Mutating a nanobody against a Lentzea DUF3558 protein

The target is a DUF3558 domain-containing protein from Lentzea.

Target sequence: MTVLLSTALVSVALAGCTGNQTGGSPTTASPTGNGQTSSQPTSDGSDTGLSIAKFVSDPCSILTASQIATLGSVRAPQAGTAELGPNCVWNGQDVIKNSTYDISVTKDKNFEAQVENVKNNGVFVDKKLDGVRVISTDQTDGSISCLTSIQVSKTDSVTVQISSATDERATKKPCPEAERVAQLIITNLKG

Starting nanobody, the initial reference: EVQLVESGGGLVQPGGSLRLSCAASGFLYFIRLSGWFRQAPGQEREFVAAIRFFFSNPDYSDSAEGRFTISRDNAKNTVYLQMNSLKPEDTGVYFCAREYRGDDGKGEIVWGQGTQVTVSS

In silico complex, binder last:
Amino acid sequence: MTVLLSTALVSVALAGCTGNQTGGSPTTASPTGNGQTSSQPTSDGSDTGLSIAKFVSDPCSILTASQIATLGSVRAPQAGTAELGPNCVWNGQDVIKNSTYDISVTKDKNFEAQVENVKNNGVFVDKKLDGVRVISTDQTDGSISCLTSIQVSKTDSVTVQISSATDERATKKPCPEAERVAQLIITNLKG
Amino acid sequence: EVQLVESGGGLVQPGGSLRLSCAASGFLYFIRLSGWFRQAPGQEREFVAAIRFFFSNPDYSDSAEGRFTISRDNAKNTVYLQMNSLKPEDTGVYFCAREYRGDDGKGEIVWGQGTQVTVSS
Repeated sequence: MTVLLSTALVSVALAGCTGNQTGGSPTTASPTGNGQTSSQPTSDGSDTGLSIAKFVSDPCSILTASQIATLGSVRAPQAGTAELGPNCVWNGQDVIKNSTYDISVTKDKNFEAQVENVKNNGVFVDKKLDGVRVISTDQTDGSISCLTSIQVSKTDSVTVQISSATDERATKKPCPEAERVAQLIITNLKG
Repeated sequence: EVQLVESGGGLVQPGGSLRLSCAASGFLYFIRLSGWFRQAPGQEREFVAAIRFFFSNPDYSDSAEGRFTISRDNAKNTVYLQMNSLKPEDTGVYFCAREYRGDDGKGEIVWGQGTQVTVSS
């Protein structure tokens, strides 16, 4: 089963963005990111100086060793590619005893479209952490898992997903824990 | 009400293969995890493999990676563990577990009774 960051509601964005003619069409005439793709979209929405650039090719460096230690008993990080982009997974040492964290780095995907796709989820919270906009969401009630997406720019974001292990669920509530890790990441995105 | 029954254990020589099955009865809401664990005599139960709702790929312990494959047949409400290239250190009682969302909204874990796997020449 492919795990989506609540993007089951965003599936339209994955398919629709690509096939939608609003962007000029899948006819390769639209595509091409011919310089009109605003190959210079920098700074036009950057309020905070946050950047994902160094994490796109190395997502497992998004947390420092001391920050990883705060996740609890986890195995070595595993880099991969999820639907939202390059990701890193820190699996709990034992999936019943220890929670798992999945952090995806998203480039070139409209953030407001992602927000619209999750607005009707059972959990949807739009707020700021350390001055940075985040969206915490879960399809049902957030009792087992939660995703917190950090807005880096209009098109770039980082999404933290926690799957709280059974034995840790009383002390690691999913959305507060995803937000805690998001705060750690925000520090790293600034510098 | 929810019961898990493992089968497929047995005696096998090193290098051999076994396929374990874990059939569930009863009604389960929102299965977060279906997994296999094992316990050798005098040892703590240890994680072997799991399928988790929010992850596309199964999760394997270091000792299982590359040799074991977990899979699921939803029509039969059954989870399997294909174990290849078995070693004597794989000997133990294999338990399946599933975590699902209970009526109170909290996760509940149900365990099977276990099936013995013995790898010896």

All structures and binding outcomes here are inferred by computation, not measured.

1. What happens with D59Y, in the binder's CDR2? Prediction: The design ranks far worse. D59 forms a salt bridge with target R75, and with tyrosine the model cannot place the binder reliably. Both lost charge and added bulk may contribute.

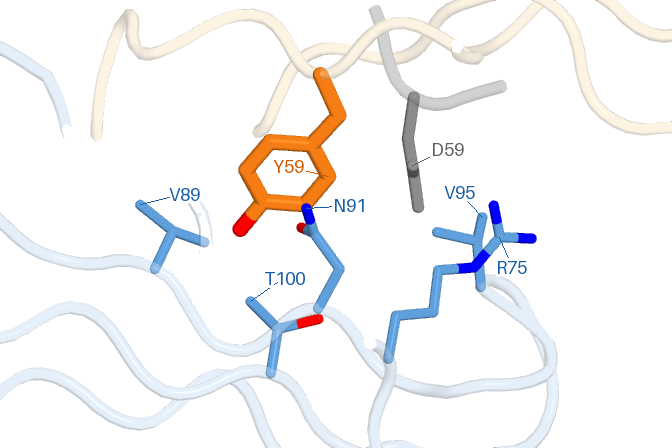
D59Y, old side chain gray and new orange, with target R75, N91 and V95 in blue. Only one of the repeated predictions is pictured each time, with dashes for its possible hydrogen bonds; the text goes by what most predictions agree on, which may be fewer bonds.

2. How does F55T, also in CDR2, fare? Prediction: Modelled binding is essentially unchanged. F55 rests against target T100 and S163, whereas threonine only grazes T100 and D102. The binder shifts, its F30 meeting target T140 and its R32 reaching the backbone of target I96, which may offset the contacts it loses.

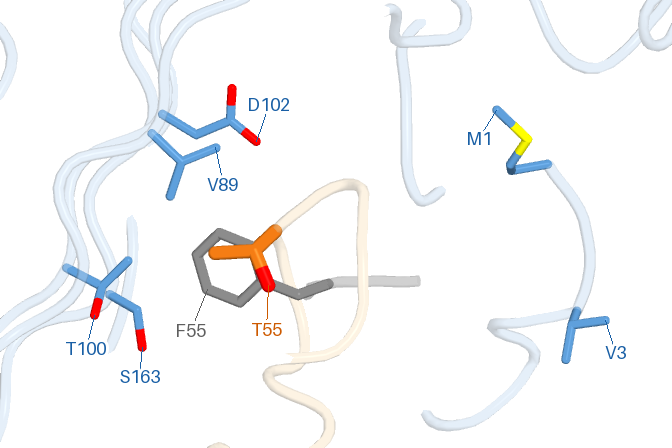
F55T among target T100, D102 and S163.

3. What if R52K in CDR2 accompanies E99T in CDR3? Prediction: The design is much less likely to bind, by the model. R52 hydrogen-bonds to target N91 and T100, while E99 hydrogen-bonds to target T166 and pairs with R169. No dependable complex emerges with the replacements, and their effects cannot be separated.

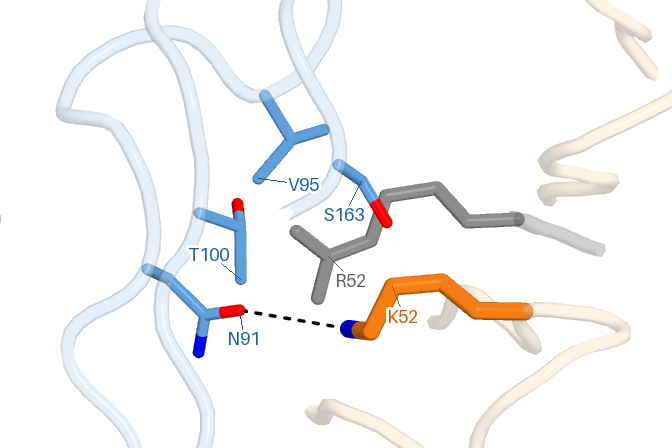
R52K beside target N91, V95 and T100.

4. What does R101Q do in CDR3? Prediction: The design ranks about level. A salt bridge to target D141 becomes a hydrogen bond as the binder moves, suggesting that a neutral polar partner suffices here.

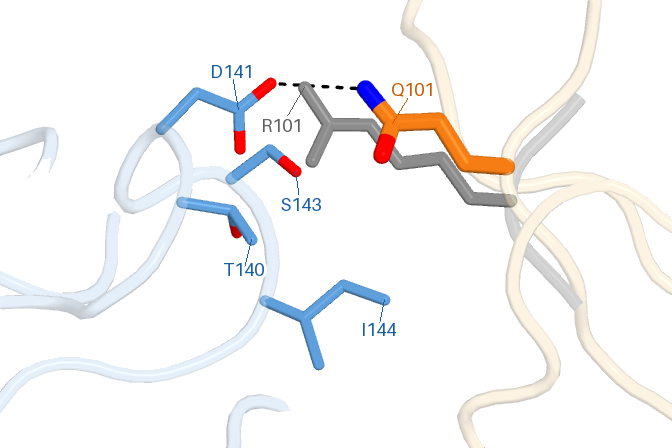
R101Q near target D141 and S143.

5. How do R52G and the CDR3 mutation I109N fare together? Prediction: Modelled binding is greatly reduced, with no trustworthy placement. Glycine cannot supply arginine's hydrogen bonds to target N91 and T100, and asparagine puts a polar group where isoleucine meets target I96 and T166. Either could be responsible.

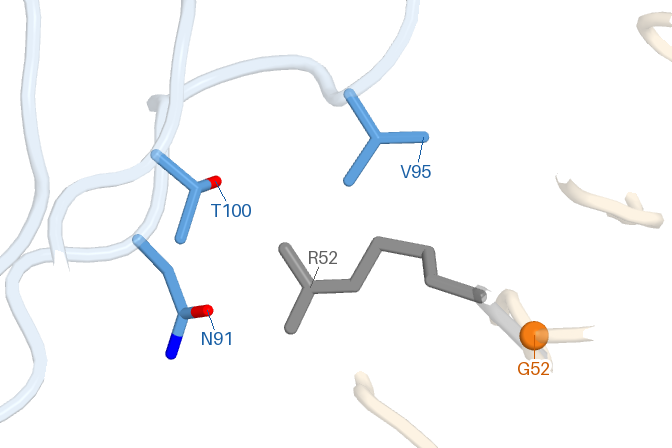
R52G overlaid on the reference pose, with target N91, V95 and T100.

6. What about E99S alone? Prediction: The design ranks far worse, and its orientation is uncertain. Serine is uncharged and probably too short to replace glutamate against T166 and R169 on the target's helix.

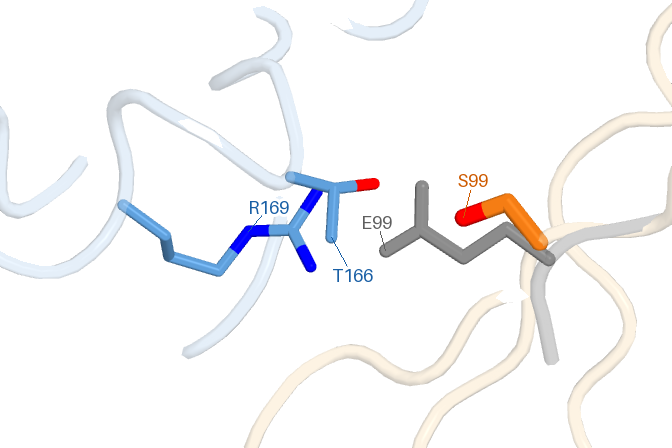
E99S overlaid on the reference pose, with target T166 and R169.

7. What follows from R32W in CDR1 plus I109S? Prediction: The modelled interaction holds about steady. Tryptophan keeps contact with target I144 and removes a positive charge near target R169. Serine gives up the packing against target I96 and T166, and the shifted binder loses its E99 salt bridge. Gains and losses may cancel.

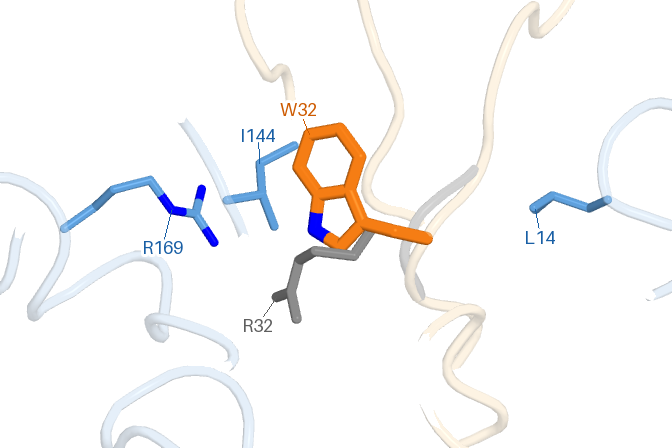
R32W near target I144 and R169, with the old binder overlaid on the new pose.

8. Where does F55Y rank? Prediction: It ranks worse. Tyrosine lies against target T100 and D102 and hydrogen-bonds to S163 as the binder repositions. The new bond may not repay the cost of fitting a larger, more polar ring against these strands.

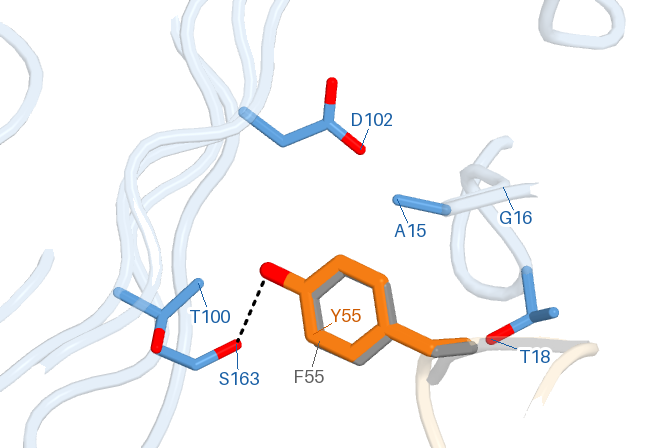
F55Y near target T100, D102 and S163, with the old binder overlaid on the new pose.

9. What if F53W joins F55Y in CDR2? Prediction: Computed binding is reduced relative to the reference. Neither side chain at binder position 53 touches the target consistently. Y55 again hydrogen-bonds to target S163, while binder F54 leaves target S145. Tyrosine alone could account for the decline.

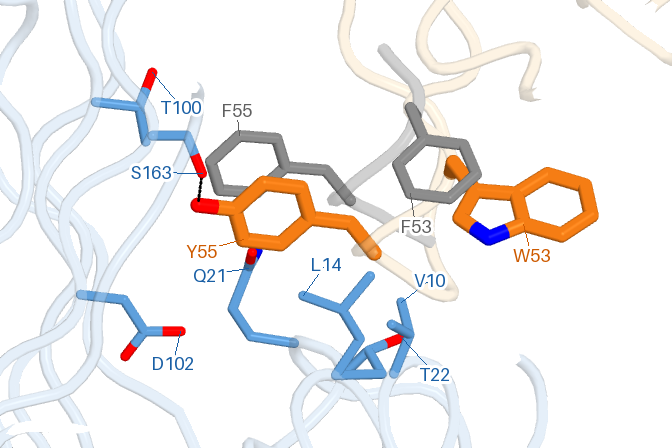
F55Y and F53W with target T100, D102 and S163.

10. How does the CDR2 mutation F54Y compare? Prediction: The ranking hardly moves. Both rings sit against target S145, so the hydroxyl seems tolerated. A backbone hydrogen bond to target Q161 appears without evident benefit.

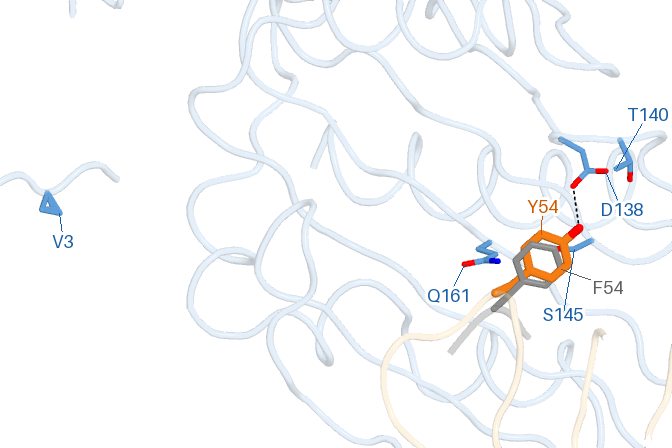
F54Y beside target S145 and Q161.

11. What is the effect of D59E? Prediction: Binding becomes far less likely, by the model, which settles on no clear arrangement. Glutamate keeps the charge but adds a methylene, so pairing with target R75 appears to depend on aspartate's shorter reach.

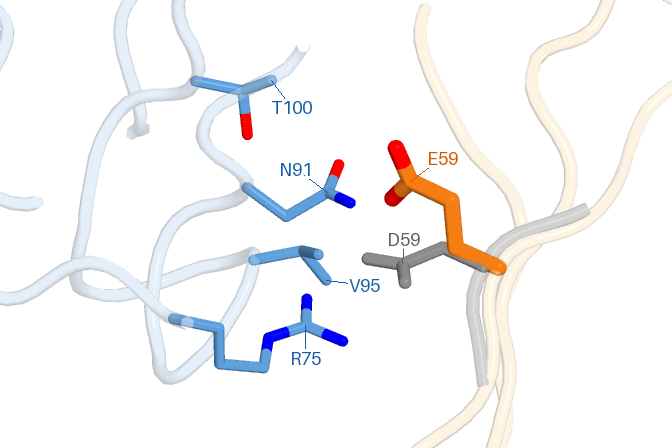
D59E overlaid on the reference pose, with target R75 and N91.

12. And D59I? Prediction: The modelled interaction gets weaker. Isoleucine trades the salt bridge for packing against target R75, N91 and V95, while binder D62 pairs with R75 instead. That partial compensation may explain a milder loss than with tyrosine or glutamate.

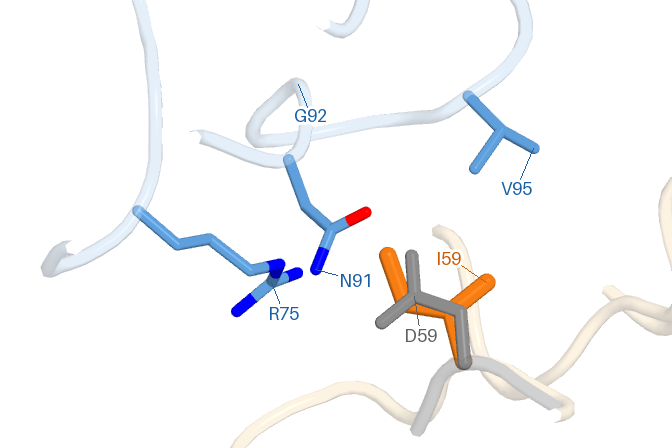
D59I among target R75, N91 and V95.

13. What does F55I do? Prediction: Modelled binding is greatly improved, and this design becomes the reference. Isoleucine keeps the contacts with target T100 and S163 and adds V89 and D102. The binder shifts: F30 meets target T140, and R32 touches target A165 and hydrogen-bonds to the I96 backbone, while binder F47, R52 and Y60 give up some contacts. F55T produces a similar rearrangement without a gain, so the likely advantage is the fit of isoleucine's branched, nonpolar side chain against the strands.

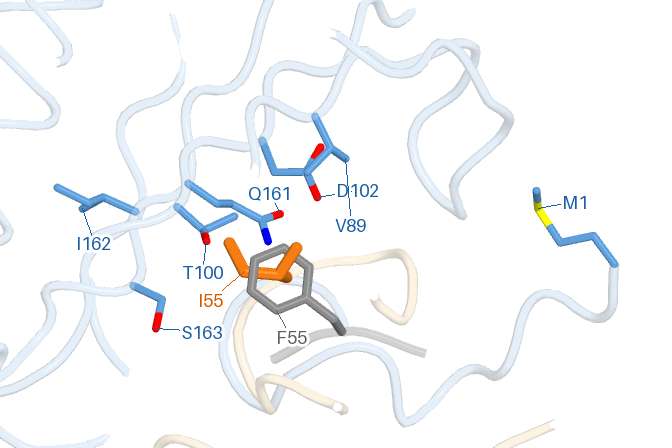
F55I among target V89, T100, D102 and S163.

14. With F55I in place, how do F54V and I109V fare? Prediction: The design ranks better and becomes the reference. V54 keeps the contact with target S145 and the backbone hydrogen bond to Q161, and now nestles against Q161 instead of A8. V109 still touches target I96. Binder F30 gains target D141, although binder I55 leaves target S163 and binder S56 loses its hydrogen bonding to target D102. Smaller side chains may ease the fit, but neither mutation can be credited alone.

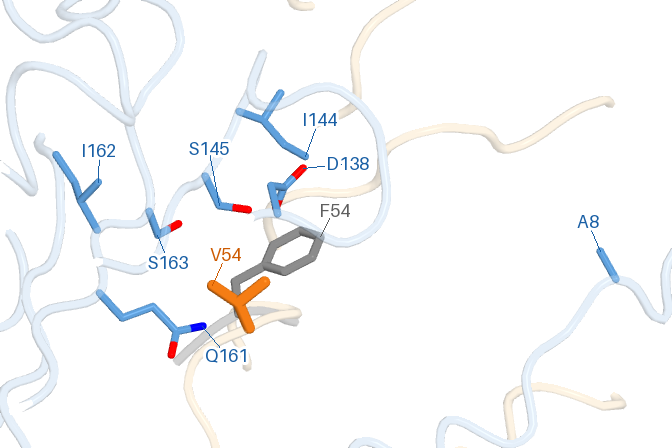
F54V with target A8, S145 and Q161.

15. What happens when G107H is added in CDR3? Prediction: Expected binding is reduced. Glycine only brushes target T166 and R169, whereas histidine leans on target I144. Other contacts reshuffle, with binder F30 leaving target D141, but they offer no clear explanation. The loop may benefit from glycine's flexibility.

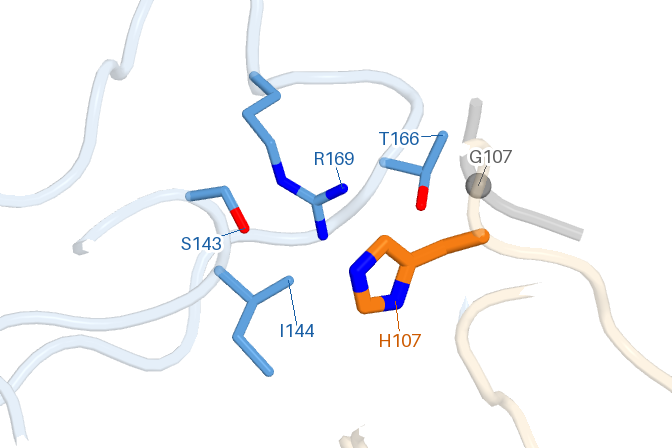
G107H near target I144, T166 and R169.

16. How does the reference respond to E99Y? Prediction: The modelled interaction gets much weaker, leaving no reliable binding geometry. E99 hydrogen-bonds to both backbone and side chain of target T166 and pairs with R169. Since small serine and large tyrosine both fare poorly, the carboxylate is probably what matters.

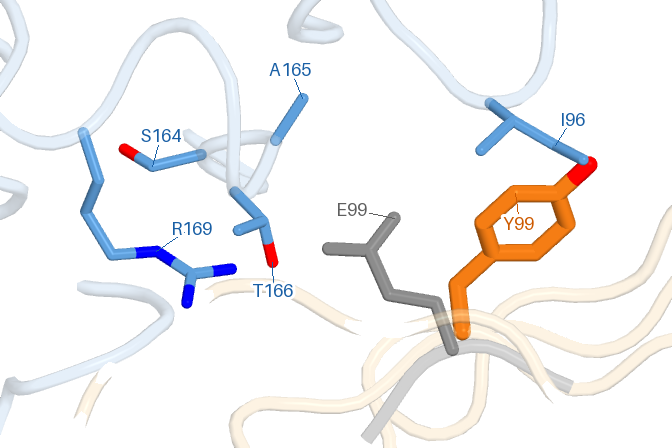
E99Y overlaid on the reference pose, with target T166 and R169.

17. What comes of R32L? Prediction: The design ranks far worse. R32 now hydrogen-bonds to target S163 and the I96 backbone while lying along S163, S164 and A165. Leucine touches target I144 instead, and the binder moves, drawing its F30 off target T140 and D141. Arginine's network apparently outweighs repulsion from target R169. The starting design lacks that network, which may explain why R32W with I109S is tolerated there.

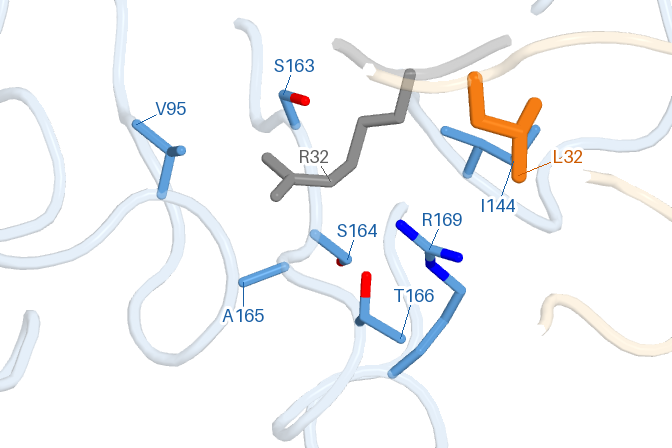
R32L among target I144, S163, A165 and R169.

The best design overall is design 14, which carries F54V, F55I and I109V. It ranks far better than the start, and its interface is predicted with confidence.

Final sequence: EVQLVESGGGLVQPGGSLRLSCAASGFLYFIRLSGWFRQAPGQEREFVAAIRFVISNPDYSDSAEGRFTISRDNAKNTVYLQMNSLKPEDTGVYFCAREYRGDDGKGEVVWGQGTQVTVSS

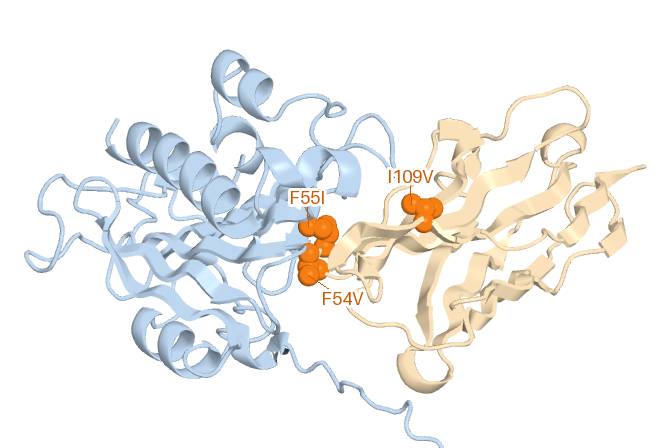
The final complex, target pale blue and binder pale orange, with the F54V, F55I and I109V side chains as orange spheres.

Against this target, the predictions favor a binder with precisely placed acids: aspartate at 59 for target R75, and glutamate at 99 for target T166 and R169. They favor isoleucine at 55 against target V89, T100 and D102, along with arginine at 32 for target S163 and the I96 backbone. Binder R52, bonded to target N91 and T100, looks worth keeping, though it is changed only alongside other mutations. Binder L33, F37, F47, V109 and W111 form a nonpolar surface around target V95 and I96, while binder F30 covers target T140, D141 and I144.

The binder has more latitude at 54 and 109, where valines do well together, and at 101, which accepts glutamine. By the model, the changes to avoid are replacing either acid (even D59E), putting tyrosine at 55 or histidine at 107, and exchanging R32 for leucine once its hydrogen bonds are in place.